The target is an ester cyclase from unclassified Euryarchaeota.

Target sequence: MTIAENLRVIDSGIAALNAHDWDRFVRLHAESVIDLNPAAPEPIKGRAAVRAYYEQFNRAFPDLRTQKDRSFGQGDWVCLETTSSGTHKGPLLGPGGQAIPATGKSFSMKVAGVFKLERRQITEVHEYFDLAGFMAQLGLSPK

Starting minibinder: SKKKTFLKSVSLLIKIVKEAAKKNPALLKSVKKYLADMEKNAGKKPKKVLKSAQKIAEEFAKSIPPEDKSALRFIRAEIKFIAFSVKELEKQ

In silico complex, binder last:
């Protein structure tokens, strides 16, 4: 896989995410995908969990939009920086598994992602963002 | 509508379960009846749908493969959303 091919897979993932095309989004991930995410207390493993996480998050934020700010690759890895935003209009899954009712508040935040790709599929996702800042924007602190 | 919200949650749960179990034949076999019952009752008997969904979570909880355990957290969350939707439908 060339760096350019890997970058196109990541761009396709962003496009699928913004189109809310979850069948397309999930198929860009390997069956064995692992997603390390600050909002999840344990790794998100497999296509089913990845689909559930993102579809449930999008239900909480129906207007969710992710803008690519920059990306670059090295070997089988892509680094991606995005700005994500949305309005909290649906139930949100909290860190303890609790349902958090819509607050009506909006968020905007930077997200960094490090992706490993094999055979045009994402095998690892390492996500980095300010979870405390995200929660504070929604009025869901303390912390 | 409340019914539309309920049916969307049921649809998402079915997608999650099928994807999570597709490479685990024993688990797929153990939940197949409950998936069929959910599809059969989705438009008619919301409480039966919820009962079948809870049985699916029980089968995943017995599963050994790590991928099935990872999916269980989100299955349980979706069942909570379905339960809320059933209560909303009963208020009509």
């Amino acid at each position: 896989m060339t760096i350019a091919e890997n970058l196109r897979v990541i761009d396709s993932g962003i496009a699928a995410l913004n189109a809310h095309d979850w069948d397309r989004f999930v198929r860009l991930h390997a069956e064995s995908v692992i997603d390390l995410n600050p909002a999840a207390p344990e790794p998100i493993k497999g296509r089913a969990a990845v689909r559930a996480y993102y579809e449930q998050f999008n239900r909480a934020f129906p207007d969710l939009r992710t803008q690519k700010d920059r990306s670059f690759g090295q070997g089988d890895w892509v680094c991606l920086e995005t700005t994500s935003s949305g309005t909290h209009k649906g139930p949100l899954l909290g860190p303890g598994g609790q349902a958090i009712p819509a607050t009506g508040k909006s968020f905007s935040m930077k997200v960094a992602g490090v992706f490993k790709l094999e055979r045009r599929q994402i095998t690892e996702v390492h996500e980095y963002f300010d979870l405390a800042g995200f929660m504070a924007q929604l009025g869901l602190s303390p912390k | 509508s409340k019914k539309k919200t309920f049916l969307k949650s049921v649809s998402l749960l079915i997608k999650i379960v099928k994807e999570a179990a597709k490479k685990n034949p024993a688990l797929l076999k153990s939940v197949k009846k409950y998936l069929a019952d959910m599809e059969k009752n989705a438009g008619k008997k919301p409480k039966k749908v919820l009962k079948s969904a809870q049985k699916i979570a029980e089968e995943f909880a017995k599963s050994i493969p790590p991928e099935d355990k990872s999916a269980l957290r989100f299955i349980r969350a979706e069942i909570k959303f379905i339960a809320f939707s059933v209560k909303e439908l009963e208020k009509q």

All structures and changes in binding described here come from computational prediction, and none was measured.

The first candidate carried S70Q, in the binder's fourth helix. S70 lay against the target's loop residue K45 and hydrogen-bonded to its backbone. Predicted binding was much weaker, so the starting design remained the reference, the best design so far. Q70 bonded to the backbone of target E42, P43 and K45 and rested on I44, but binder F74 lost its own contact with I44. The longer side chain may have crowded the loop, at a cost its hydrogen bonds could not repay.

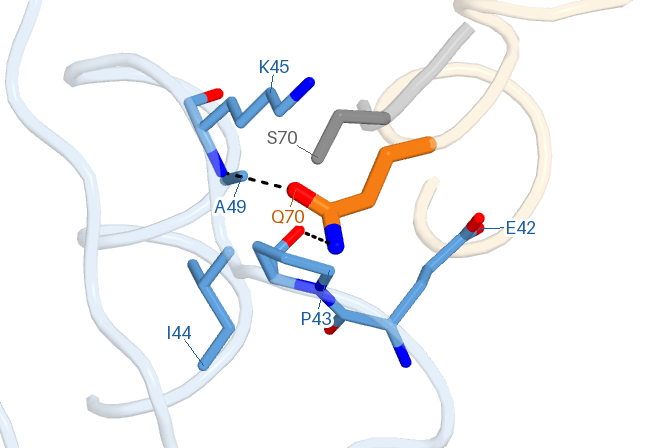
S70Q beside target residues E42 through K45 and A49, with the old side chain in gray, the new one in orange and the target in blue. These views use one predicted model apiece and draw its polar contacts as dashes; only those that persist from model to model count as bonds in the text.

Farther along that helix, F81Y added a hydroxyl to a ring that sat against the target's R59 and P91. The change was expected to enhance affinity, and this candidate became the reference. Y81 kept the same partners, while contacts along the binder's first helix shifted, with K15 and E19 forming salt bridges to target E55 and R27. A polar ring tip may suit the surroundings of an arginine, though no new hydrogen bond from Y81 explained the gain.

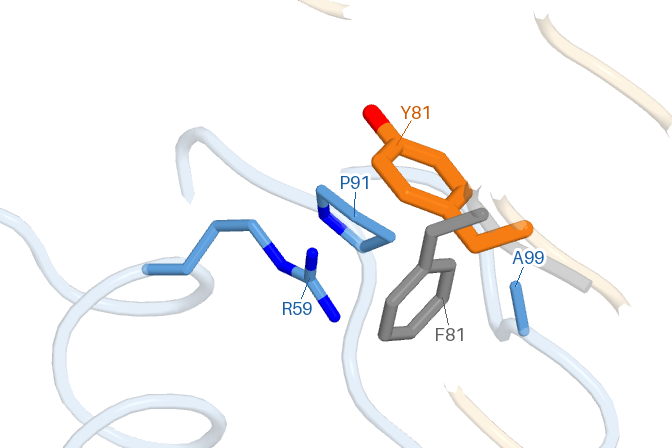
F81Y with the target's R59, P91 and A99.

I16E put a charge in the first helix, where isoleucine had covered the target's A52. Predicted affinity fell sharply, and the change was dropped. The complex could not be modelled reliably, so the new contacts were unknown. An alanine offers a carboxylate nothing to pair with, and shielding that charge from water would probably be costly.

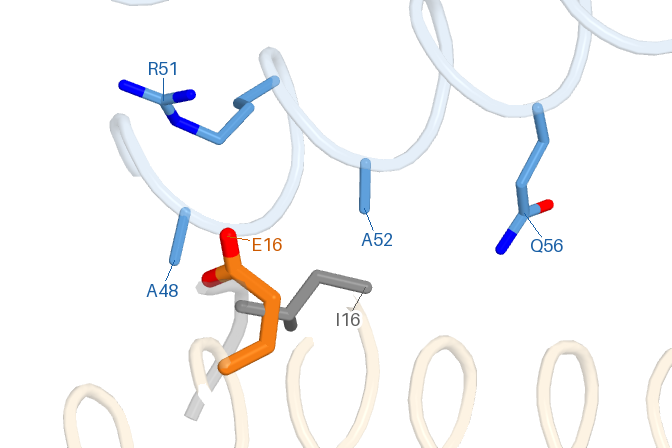
I16E near target A48, R51, A52 and Q56.

Next came K80T, at a fourth-helix lysine that only grazed the target's G96 and G97. This candidate was predicted to bind more weakly and was set aside. T80 just brushed target A99, and the salt bridges from binder K15 and E19 disappeared. Such faint local contacts explained little, although threonine's branched side chain is generally less comfortable in a helix than lysine's.

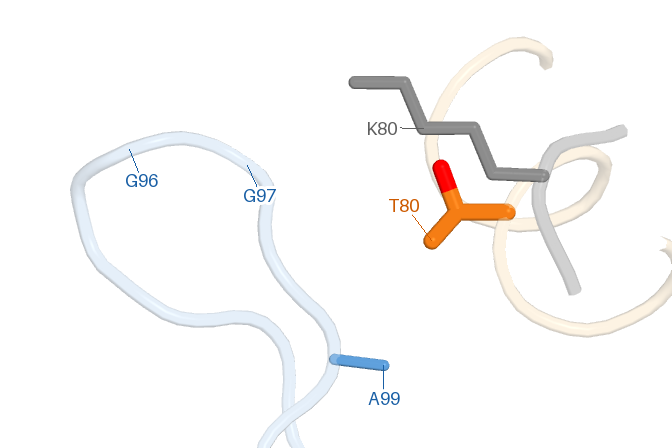
K80T alongside target G96, G97 and A99.

K22R swapped one positive residue for another in the first helix, where K22 sat near the like charges of target R27 and R47. Predicted binding was essentially unchanged, and the reference kept its lysine. R22 made a salt bridge with target E31 but remained close to R47, so attraction and repulsion may have roughly balanced.

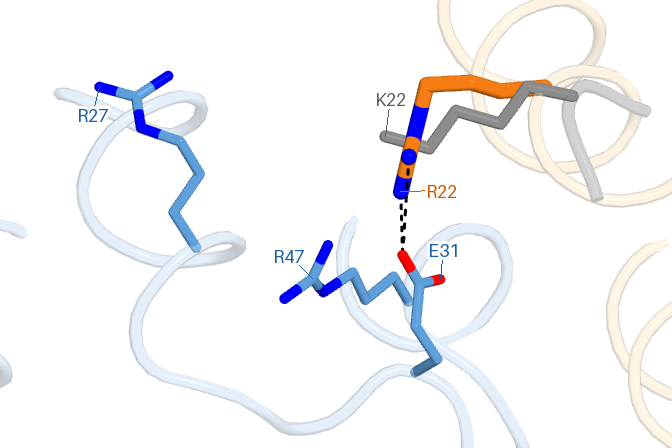
K22R among the target's R27, E31 and R47.

With S70L, a nonpolar side chain replaced the serine bonded to the backbone of target K45. The model predicted far weaker binding, and the serine stayed. No dependable binding arrangement emerged. Leucine is larger than serine and has no side-chain hydrogen bond to offer, so, like glutamine, it was probably a poor fit against this loop.

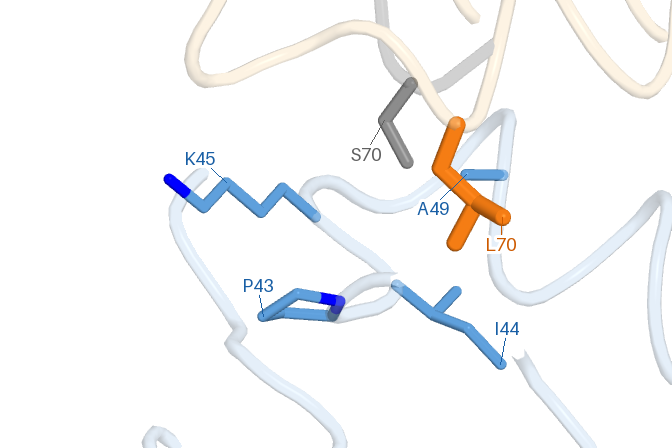
S70L, laid onto the earlier design's pose, with target P43, I44, K45 and A49.

In the first helix, L12Y placed an aromatic ring where leucine had rested on the target's E55. It was expected to reduce affinity greatly and was not kept. Y12 bonded to the backbone of target A52 and Q56 and lay against E55 and R59. However, binder F74 lost its backbone hydrogen bond to Q56, and binder K15 lost its salt bridge to E55. The bulky ring seemed to make its contacts at its neighbors' expense.

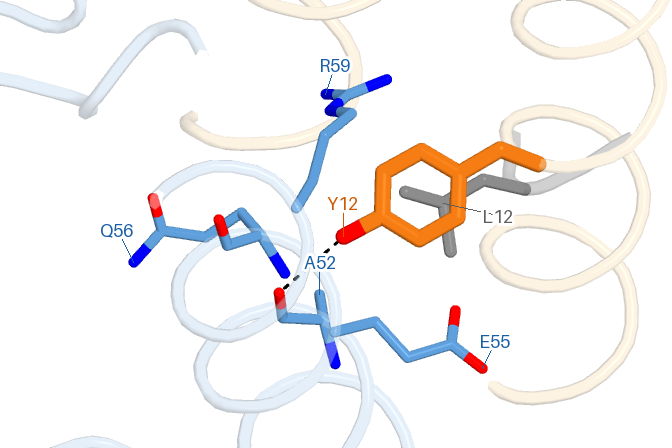
L12Y with target A52, E55, Q56 and R59.

P66A replaced a proline near the start of the fourth helix that had only skimmed the target's K45. There was no clear difference in predicted affinity, so the reference stood. A66 touched K45 just as lightly, suggesting that this position contributed little. The salt bridges from binder K15 and E19 vanished here too, which hinted that they were dispensable.

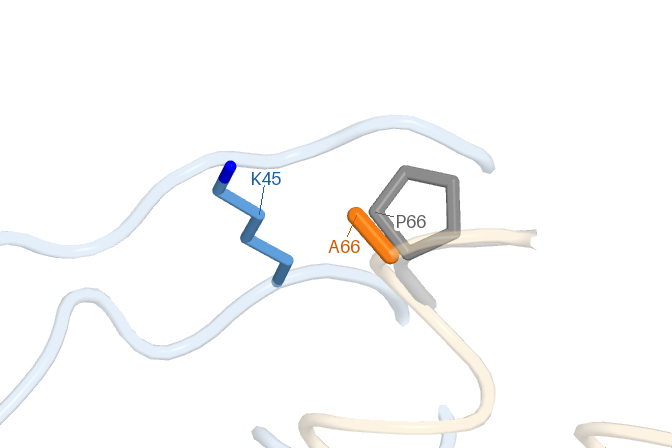
P66A next to the target's K45.

S70D brought a negative charge to the serine that lay on target K45 and bonded to its backbone. Predicted binding was weaker, though the drop was smaller than with glutamine or leucine, and the change was discarded. D70 still touched K45, but it lost the hydrogen bond and formed no salt bridge. Taken together, the substitutions suggested that this spot suited a small hydrogen-bond donor, with aspartate perhaps doing less harm because it is compact.

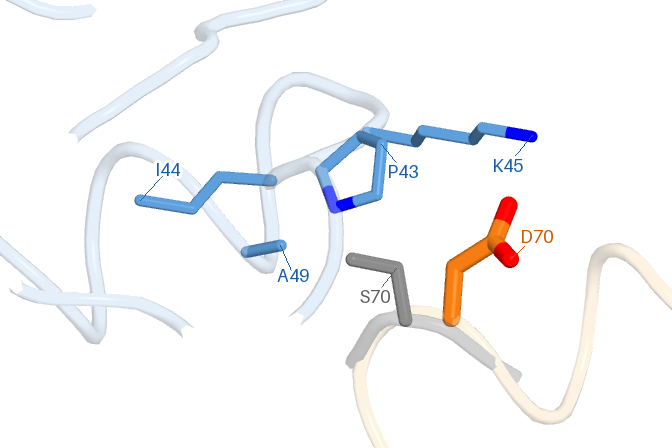
S70D beside target P43, I44, K45 and A49.

F74Y altered a fourth-helix ring nestled among the target's I44, A49, A52, Y53 and Q56, at a position whose backbone also bonded to Q56. Stronger binding was predicted, and this candidate, which also carried Y81, took over as the reference. Y74 gave up I44 and gained target L93 while keeping the other contacts, and binder L12 and K15 settled against target R51. The hydroxyl had no evident hydrogen-bond partner, so the benefit may have come from how the ring sat in the pocket.

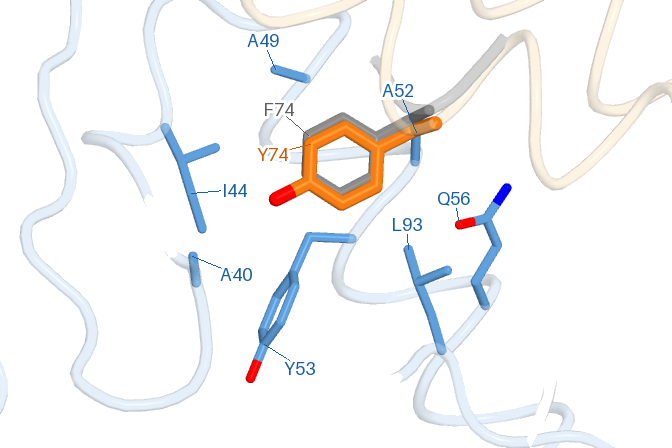
F74Y surrounded by target A40, I44, A49, A52, Y53, Q56 and L93.

Its neighbor was the site of R73M. The arginine had lain across the target's P41 and L93 and hydrogen-bonded to the backbone of G94 and P95. The change was expected to reduce affinity and went no further. M73 held on to P41 alone, while binder E67 lost touch with target K45 and G46, and Y74 no longer lay against Q56. Methionine could mimic arginine's greasy stem, but probably could not make up for its hydrogen-bonding tip.

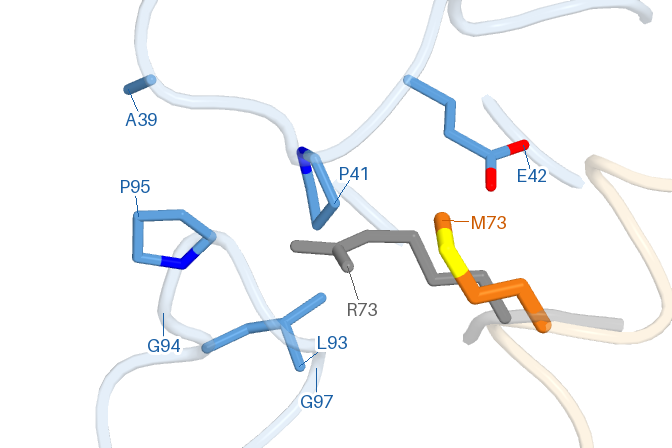
R73M with target A39, P41, E42, L93, G94, P95 and G97.

K23E reversed a charge in the first helix. K23 had rested on target E31, bonding to its backbone and to S32. Predicted affinity stayed about level, and the reference was retained. E23 still touched E31, now with like charges side by side and without the hydrogen bonds. This tolerance suggested an edge position, where water could soften both attraction and repulsion.

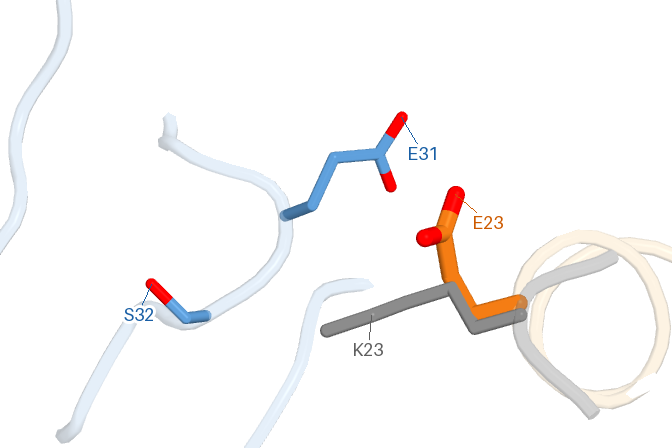
K23E beside the target's E31 and S32.

I16L reshaped the nonpolar side chain that covered target A52. The candidate was predicted to bind about as well as the reference and did not replace it. L16 spread over target A48, R51 and A52. Set against the glutamate result, this implied that nonpolar character mattered more here than exact branching.

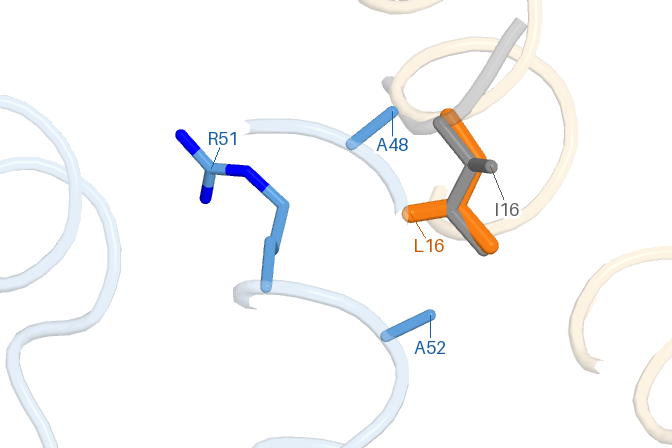
I16L against target A48, R51 and A52.

E78G removed a fourth-helix side chain that hydrogen-bonded to target Q56 and formed a salt bridge with R59. A steep loss of affinity was predicted, so the glutamate was kept. The model found no trustworthy placement for this binder. Glycine could make neither side-chain interaction and may also have loosened the helix.

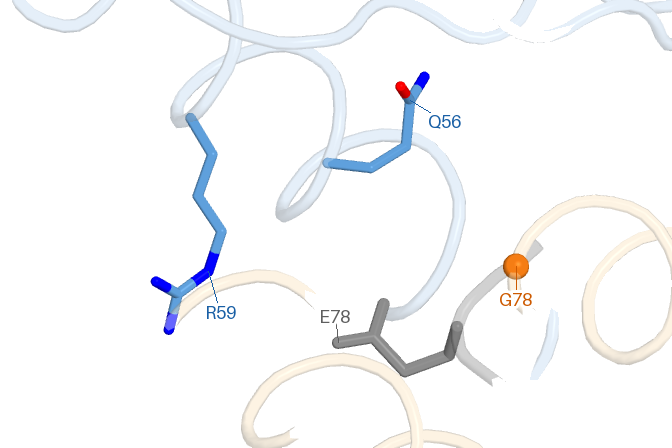
E78G with the target's Q56 and R59.

L12Q put a polar amide in place of the leucine now resting on target R51 and E55. Predicted binding weakened, and the change was not carried forward. Q12 touched and hydrogen-bonded to E55 but no longer lay against R51. Elsewhere, binder K22 lost its salt bridge to target E31, and S70 lost a bond to the backbone of target P43. With tyrosine also disfavored, the position appeared to prefer a medium-sized nonpolar residue against the stems of these charged side chains.

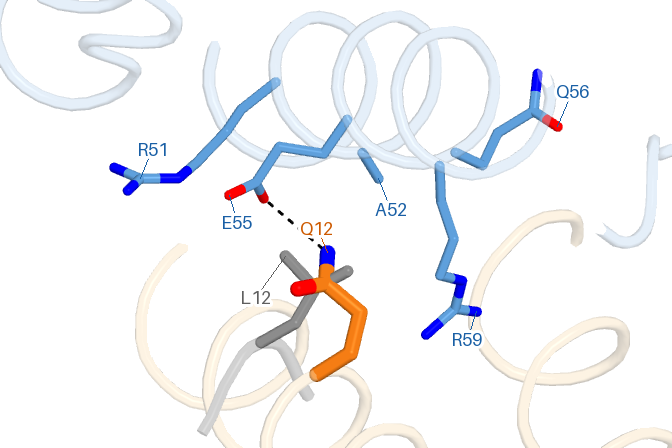
L12Q near target R51, A52, E55, Q56 and R59.

E78D shortened the acid that linked target Q56 and R59 by a single carbon. This was expected to reduce affinity severely, and the reference was left as it was. D78 preserved the salt bridge with R59 but lost the bond to Q56, and binder Y74 lost its hold on Q56 as well. Charge alone seemed insufficient, since glutamate's length was apparently needed to reach both partners.

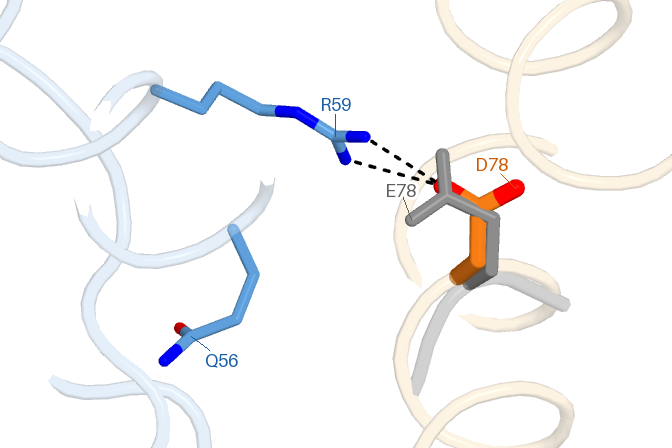
E78D facing the target's Q56 and R59.

The best design overall combined F81Y and F74Y. Its predicted binding was much stronger than the starting design's, and its interface was modelled with confidence.

Final sequence: SKKKTFLKSVSLLIKIVKEAAKKNPALLKSVKKYLADMEKNAGKKPKKVLKSAQKIAEEFAKSIPPEDKSALRYIRAEIKYIAFSVKELEKQ

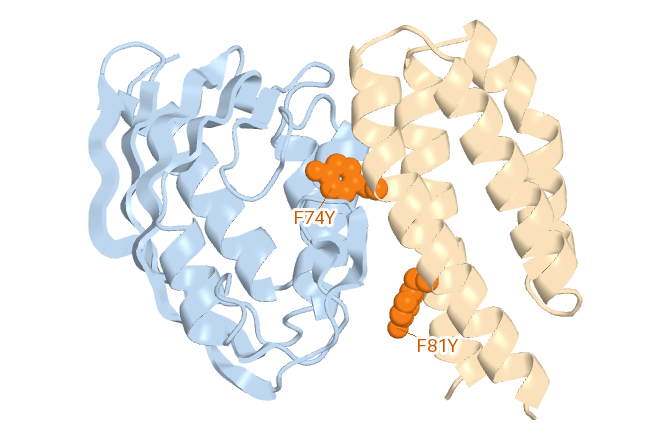
The final complex, with the target in pale blue, the binder in pale orange and the side chains that differ from the start as orange spheres.

For this target, the predictions favor a binder anchored by its fourth helix. They prefer tyrosine to phenylalanine both at position 74, among target A49, A52, Y53, Q56 and L93, and at 81, against target R59 and P91. They also favor a full-length glutamate at 78 to link target Q56 and R59, an arginine at 73 to reach the backbone of target G94 and P95, and a small serine at 70 against the K45 loop. On the binder's first helix, they favor leucine at 12 and either isoleucine or leucine at 16.

Binder positions 22, 23 and 66 tolerated the changes tried, whereas lysine was preferred to threonine at 80. The predictions argue against a larger or acidic residue at 70, a bulky or polar one at 12, an acid at 16, a shorter side chain at 78 and the loss of the polar tip at 73. They also caution against chasing new hydrogen bonds when the side chain that makes them disturbs its neighbors' contacts.